Shaping an antibody against an Lrp/AsnC family regulator

A site built largely from loops poses a mixed chemical problem: its proline rings need nonpolar cover, while the exposed backbone and charged side chains beside them need polar partners. Here an antibody Fv meets such a surface on an Lrp/AsnC family transcriptional regulator from Pseudomonadota.

Target sequence: MKQAGILRIVAVVDPTEVRYKADAMIGIKVAPGYSVEQVSKRLGESPDVVYILWVTGRYDLLIEIVTNDMQKFHQFLEKEIHSQPDIAASETMSVLKNFKNQFLLKYDWN

Starting antibody: VH: QVQLQQSGPGLVKPSGTLSLTCAVSGASIGSRDFWSWVRQSPGRGLEWIGGIVLAINTNYSPSLKSRVTMSVDQPKNQFSLHLTSVTAADTAVYYCARHWGNNVYWGQGTLVTVSS VL: DIQLTQSPSSLSVSVGDRVTITCRASQAISYSLAWYQQKPGKAPKLLLYAADWLQSGVPSRFSGSGSGTDFTLTISSLQPEDFATYYCQHYDELFFFGGGTKVEIK

Predicted structure:
Amino acid sequence: MKQAGILRIVAVVDPTEVRYKADAMIGIKVAPGYSVEQVSKRLGESPDVVYILWVTGRYDLLIEIVTNDMQKFHQFLEKEIHSQPDIAASETMSVLKNFKNQFLLKYDWN
Amino acid sequence: QVQLQQSGPGLVKPSGTLSLTCAVSGASIGSRDFWSWVRQSPGRGLEWIGGIVLAINTNYSPSLKSRVTMSVDQPKNQFSLHLTSVTAADTAVYYCARHWGNNVYWGQGTLVTVSS
Amino acid sequence: DIQLTQSPSSLSVSVGDRVTITCRASQAISYSLAWYQQKPGKAPKLLLYAADWLQSGVPSRFSGSGSGTDFTLTISSLQPEDFATYYCQHYDELFFFGGGTKVEIK
């Protein structure tokens, strides 16, 4: 990695419509017999998954997947979500608009 | 349809080894399936023994960990339980189970009695 | 180690009654709790998982609630086939069962 902290401020310069064709949140219920840590590790291997959160409430995990190809998105859902034994249930919520994306940084980022 | 058929001796002598096998039909034992053993003592509730996700990890109940081994034989489509140094407290009905998503598939149960 | 304490240990009830069974965890377990039904001589049957998610094929008279340490299974109107023993279970990489609650005919 280049110098710490320099890359987190740069926005993608290409229009989102051209580069990012799918942006979705997926709520996940982890199946009995598996841990949140195991499922998070497996899902984190996908480069299109931008974050994974362990949450309270209706779901165990919330993930966001961003890709520039709807076929890749549908393949992700089929292969990594719907055909996996470690997921009991899921709900896909397409992102219509991102109103705020704040990245919290400490001034001693290094 | 997935079916689990248990086999193994129903009588084991104290200090011996309890050995049970669960044969699976209607599905192949996969590399990411979760397989487990549970037991139920007469007059007691359910007790989880351990579980295995093939090629990933094996976990045993802390109370049994020193005496229990589980294994998978993929070519035979079977998984097995071995419990060593048994006493009368190990007398129970033993169940194998397959977990896939929110589905649980149970074996028929095997009563194992530990007696002289 | 997580201990699950079920209350009551047994119930005598009539068809049509509302049945409430509680399960208390020795430490917070979020929503990682399942409920099983077991009839004599049979393997346990999963009723609910994730505290309140109903398993496919389970009648809607069964419901669950709770999070953290205190959990409840409710049968809104008991049917003849519901006389059984009910177990709560915490799940993760390790499983822990409650002591069971026997629901029997009054």

All structures and mutation effects are computed rather than measured. Numbering is sequential along each chain, and antibody residues are labelled heavy or light. Each variant is made from the baseline, the best design so far.

Initially, heavy F34 and V53 and light Y91 and F95 surround the target loop from P32 to Y34. Heavy W100 and G101 meet target P85, while light W53 lies against target K29, R58, Y59 and A89.

Binding under V to I at heavy position 53 and Y to W at light position 91 is predicted to improve. Heavy 53 still touches target Y34, and light 91 still touches target P32. The larger side chains may cover these rings better, though neither mutation is tested alone. Both enter the baseline.

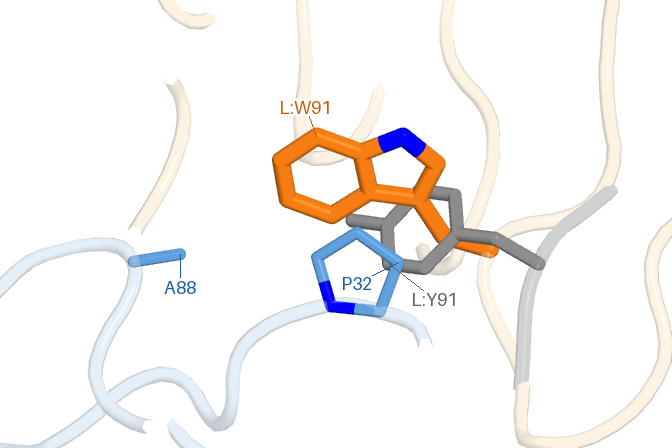
Y to W at light position 91 near target P32 and A88, with the old binder laid onto the new pose, the old side chain gray, the new orange and the target's residues blue. Here and below, any dashes link polar atoms that lie close in one sampled model; the text goes by what most predictions agree on, which may be fewer bonds.

The predicted consequence of I to V at heavy position 56 and W to P at light position 53 is greatly weakened binding. The isoleucine lay against target Q38, and the tryptophan covered the patch around target R58. No reliable complex emerges, perhaps because proline offers little surface and constrains the loop.

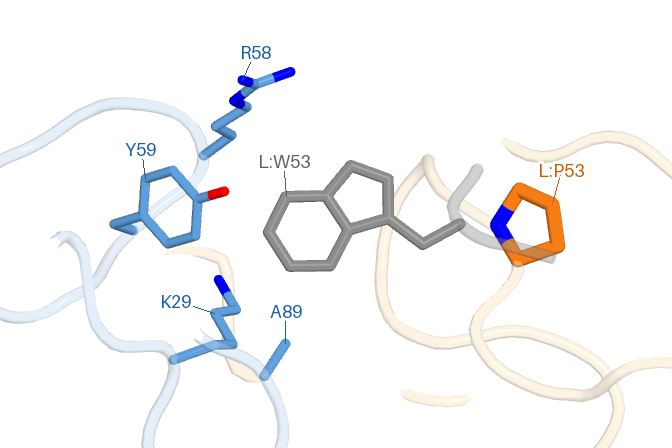
W to P at light position 53, with target K29, R58, Y59 and A89.

The variant with G to R at heavy position 101, Y to A at light position 49 and D to H at light position 92 shows a computed loss in affinity. The arginine bonds to the backbone of target I81, H82, Q84 and I87. However, backbone hydrogen bonds from heavy 101 to target P85 and light 92 to target G33 disappear, and light 49 leaves target A89. New bonds need not repay the loss of old ones.

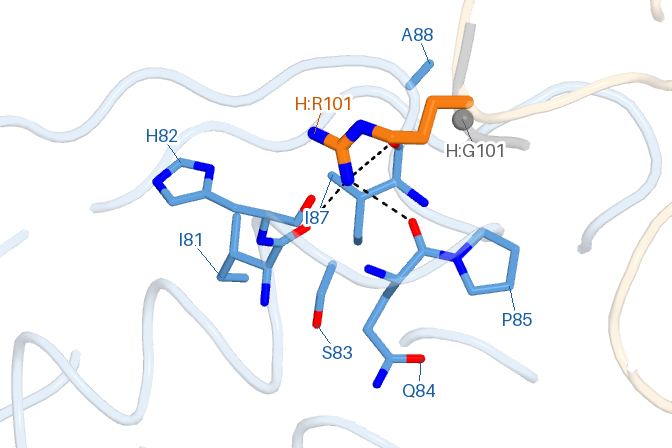
G to R at heavy position 101, with target I81 to P85, I87 and A88.

Checked in silico, D to Q at heavy position 33, S to W at light position 32 and W to L at light position 53 look like a major downgrade. The antibody cannot be placed with confidence. The first two positions only grazed the target, so losing the broad ring of light W53 is a plausible cause, as is crowding at light 32.

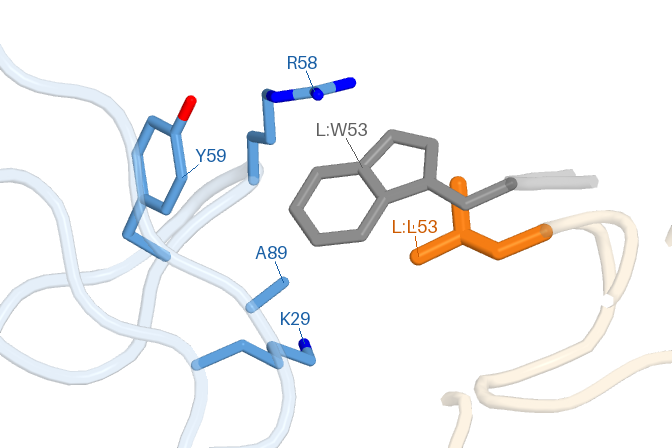
W to L at light position 53, with target K29, R58, Y59 and A89.

Relative to the baseline, S to T at light position 32 and W to V at light position 91 sharply weaken the predicted association. The serine brushed target K29 and the tryptophan rested on target P32. Valine may be too short to replace it, but the modelled complex is too uncertain to tell.

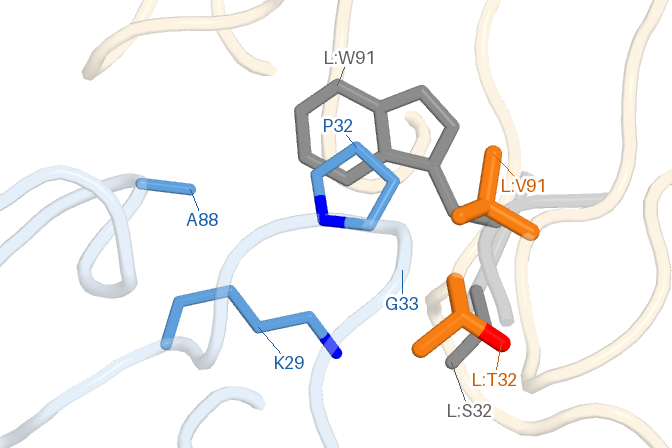
W to V at light position 91 and S to T at light position 32, laid onto the earlier pose near target K29 and P32.

Think of D to S at heavy position 33 and W to L at heavy position 100 as a predicted downgrade to binding. Heavy 33 stays marginal. The tryptophan spanned target S83, Q84 and P85, whereas leucine reaches only the proline, suggesting that a smaller, nonpolar side chain leaves this loop underused.

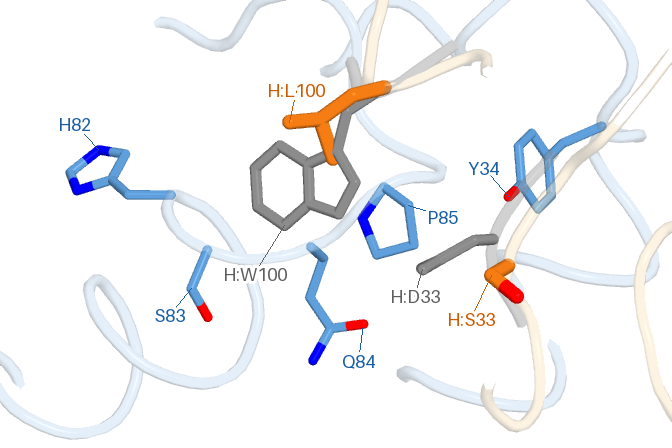
W to L at heavy position 100 and D to S at heavy position 33, with target Y34 and H82 to P85.

Binding under R to D at heavy position 32 and I to R at heavy position 56 is predicted to be impaired. Heavy 56 still touches target Q38. Heavy 32 keeps its backbone bond to target Y34 but loses a hydrogen bond to target Q84 and a salt bridge with target D86. That pairing probably outweighs any relief from repulsion by target R42.

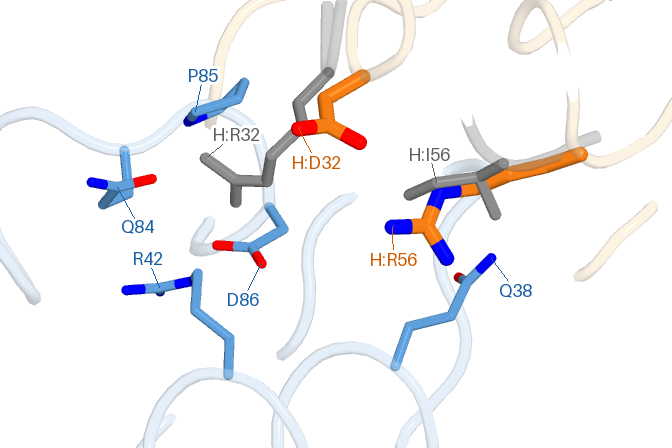
R to D at heavy position 32 and I to R at heavy position 56, with target Q38, R42, Q84 and D86.

The expected consequence of G to V at heavy position 101 and E to G at light position 93 is much weaker binding. No dependable arrangement is found. Light E93 only skimmed target G33 and S35, so suspicion falls on valine, whose branching may obstruct the close backbone approach to target P85.

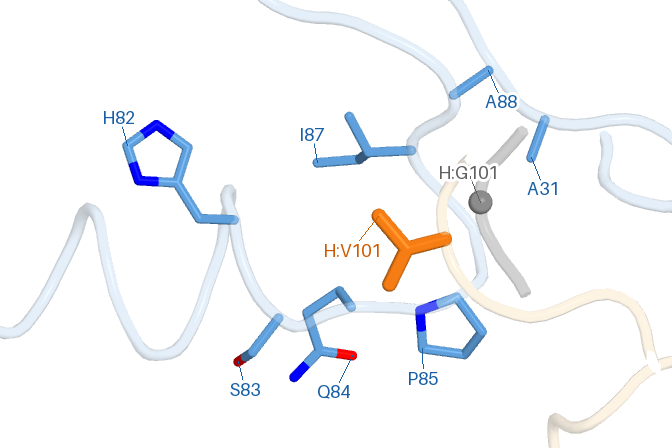
G to V at heavy position 101, with target A31, P85, I87 and A88.

The variant with F to Y at heavy position 34, Y to R at light position 31 and E to N at light position 93 shows a large computed loss in affinity. Its placement is unresolved. The added hydroxyl may fit poorly where phenylalanine met target P32 to Y34, and arginine may be repelled where tyrosine met target G57 and R58.

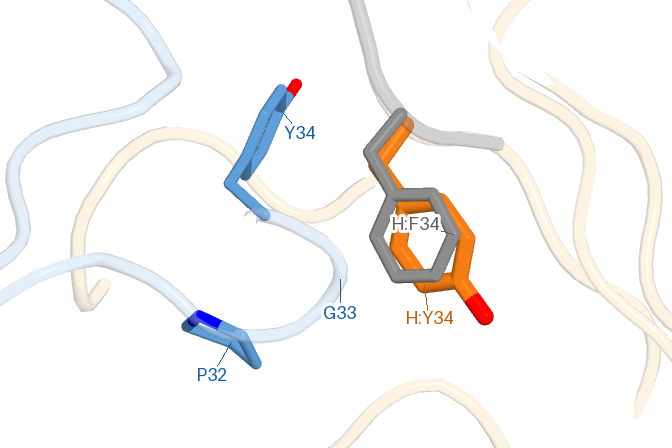
F to Y at heavy position 34, with target P32, G33 and Y34.

Checked in silico, Y to L at light position 31 and W to Q at light position 91 look like an upgrade. Glutamine keeps the contact with target P32, but light 31 lets go of target G57 and R58, and light D52 loses its salt bridge with that arginine. The contacts do not explain the gain. Both mutations join the baseline.

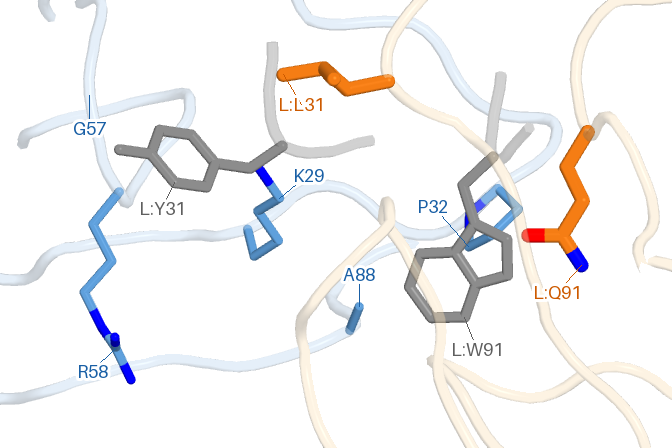
W to Q at light position 91 and Y to L at light position 31, with target P32, G57 and R58.

Relative to this baseline, W to R at heavy position 100 and L to Y at light position 31 weaken the predicted association. Arginine stays on target P85 and trades broader packing for a hydrogen bond to the target S83 backbone. Tyrosine regains target G57 and R58, while heavy I56 leaves target Y34. Either mutation could be responsible.

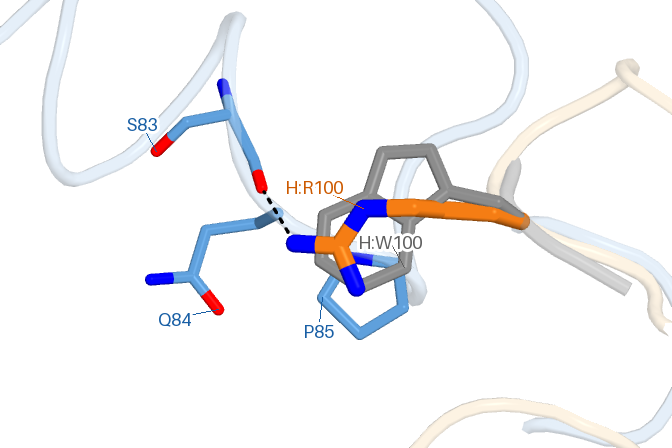
W to R at heavy position 100, with target S83, Q84 and P85.

Think of F to W at heavy position 34 and Q to F at light position 91 as a severe predicted downgrade. No convincing complex forms. Light 91 has already accommodated aromatic rings against target P32, so the likelier problem is extra bulk where heavy F34 met target Y34.

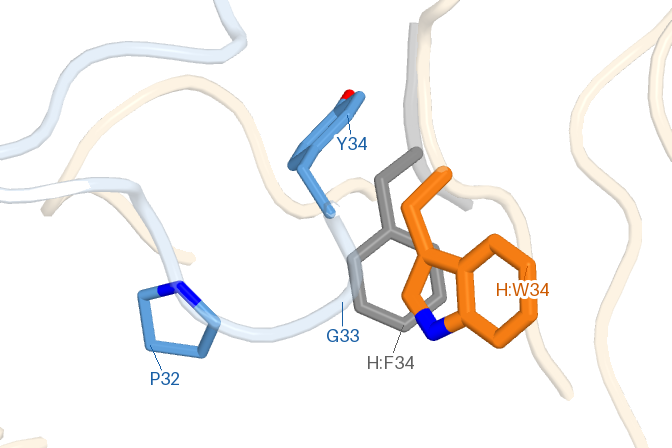
F to W at heavy position 34, with target P32, G33 and Y34.

Binding under three light mutations, S to D at position 30, Q to Y at position 91 and F to L at position 95, is predicted to be impaired. Aspartate newly reaches target W54, and tyrosine covers target P32 and G33 as leucine largely withdraws from them. Elsewhere, heavy R32 loses its bonds to target Q84 and D86, which may be the costlier change.

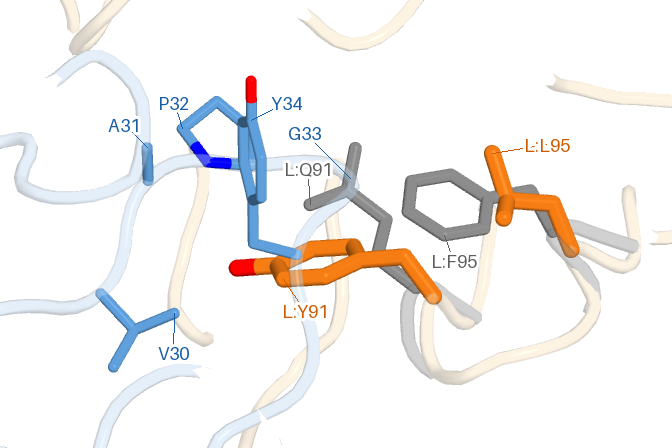
Q to Y at light position 91 and F to L at light position 95 near target P32 and G33, with the old binder laid onto the new pose.

The predicted consequence of W to R at heavy position 100, Q to W at light position 91 and F to L at light position 95 is stronger binding. Arginine again bonds to the target S83 backbone and rests on target P85, and both light residues touch target P32. Heavy N57 gains hydrogen bonds to target G33 and Q38, while heavy F34 and I56 shed some packing. The arginine and leucine each appeared in a losing variant, so their value may depend on their neighbours. All three enter the baseline.

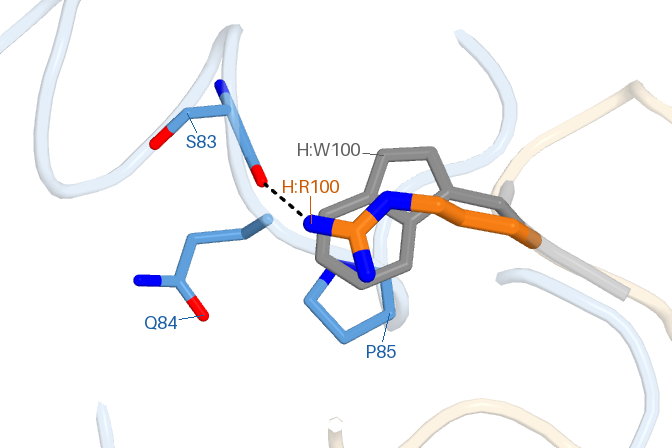
W to R at heavy position 100, with target S83, Q84 and P85.

The variant with L to I at light position 31 and S to T at light position 32 shows a large computed loss in affinity. Isoleucine keeps target R58 and adds target K29, but hydrogen bonds from light 32 to target K29 and light A50 to target R58 vanish. Branching near the backbone may disturb their geometry, however conservative these mutations seem.

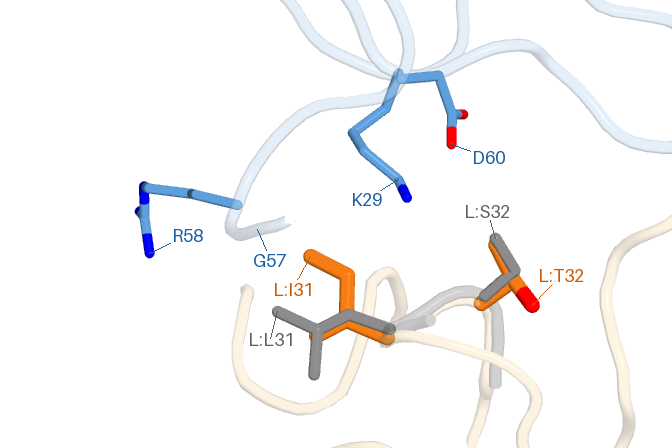
L to I at light position 31 and S to T at light position 32, with target K29, R58 and D60.

Checked in silico, D to M at heavy position 33, N to L at heavy position 57 and D to W at light position 92 look like a steep downgrade. The binding mode becomes uncertain. Heavy D33 was peripheral, but leucine cannot reproduce asparagine's bonds to target G33 and Q38, and tryptophan may displace the light 92 backbone from target G33.

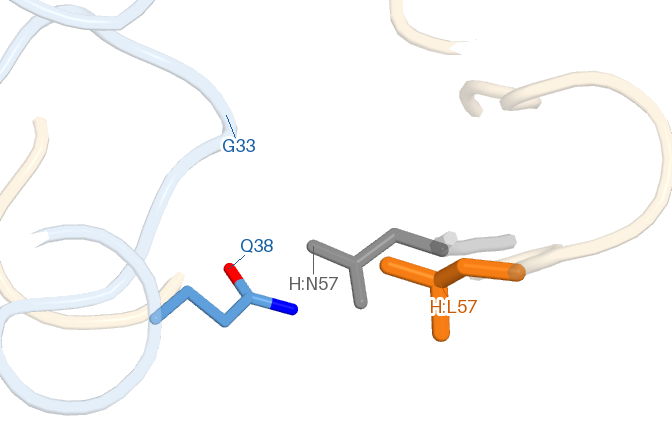
N to L at heavy position 57, laid onto the earlier pose near target G33 and Q38.

Relative to the baseline, F to Y at heavy position 34, E to S at light position 93 and L to H at light position 95 greatly weaken the predicted association. Heavy F34 and light L95 flanked target P32, and light E93 touched target S35. Polar groups may be unwelcome at those flanking positions, though there is no trustworthy structure to confirm it.

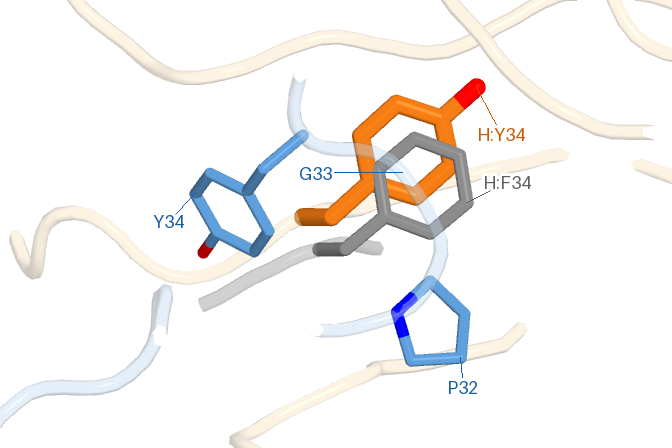
F to Y at heavy position 34, with target P32, G33 and Y34.

Think of D to G at heavy position 33, L to T at light position 31 and Y to H at light position 49 as a large predicted downgrade. Threonine replaces packing on target R58 with bonds to its backbone and to target K29, and histidine settles on target A88. Light A50, however, loses its bond to target R58. That loss, or a looser heavy loop with glycine, may outweigh the additions.

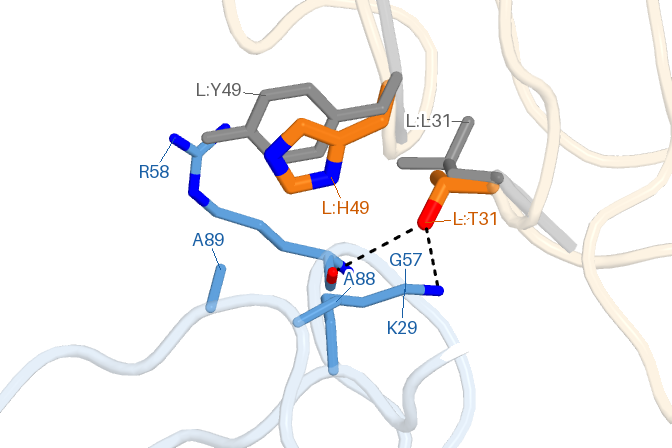
L to T at light position 31 and Y to H at light position 49, with target K29, R58 and A88.

The best design carries V to I at heavy position 53, W to R at heavy position 100, Y to L at light position 31, Y to W at light position 91 and F to L at light position 95. It is predicted to bind far better than the start, with a confidently modelled interface.

Final antibody: VH: QVQLQQSGPGLVKPSGTLSLTCAVSGASIGSRDFWSWVRQSPGRGLEWIGGIILAINTNYSPSLKSRVTMSVDQPKNQFSLHLTSVTAADTAVYYCARHRGNNVYWGQGTLVTVSS VL: DIQLTQSPSSLSVSVGDRVTITCRASQAISLSLAWYQQKPGKAPKLLLYAADWLQSGVPSRFSGSGSGTDFTLTISSLQPEDFATYYCQHWDELLFFGGGTKVEIK

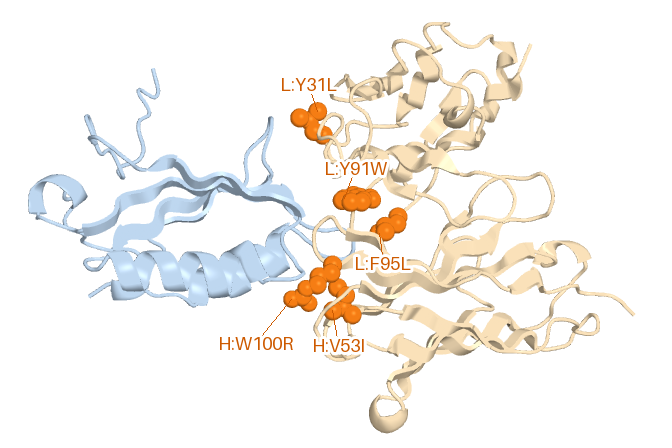
The final complex, with the target pale blue, the antibody pale orange and the mutated side chains as orange spheres.

The predictions favor nonpolar cover for target P32 to Y34 from heavy F34 and I53 and light W91 and L95, although light 91 also accepts glutamine. Heavy N57 and the light D92 backbone supply hydrogen bonds alongside. Around target P85, they favor arginine at heavy 32 to pair with target D86, glycine at heavy 101, and a side chain at heavy 100 long enough to reach target S83. Near target K29 and R58, they favor broad light W53, small polar light S32, and leucine at light 31 with the light A50 backbone bond intact.

They disfavor enlarging heavy F34, reversing the charge of heavy R32, adding a side chain at heavy 101, shrinking light W53, and branching near the backbone at light 31 or 32. Because the mutations come in groups, each preference is an inference from combinations.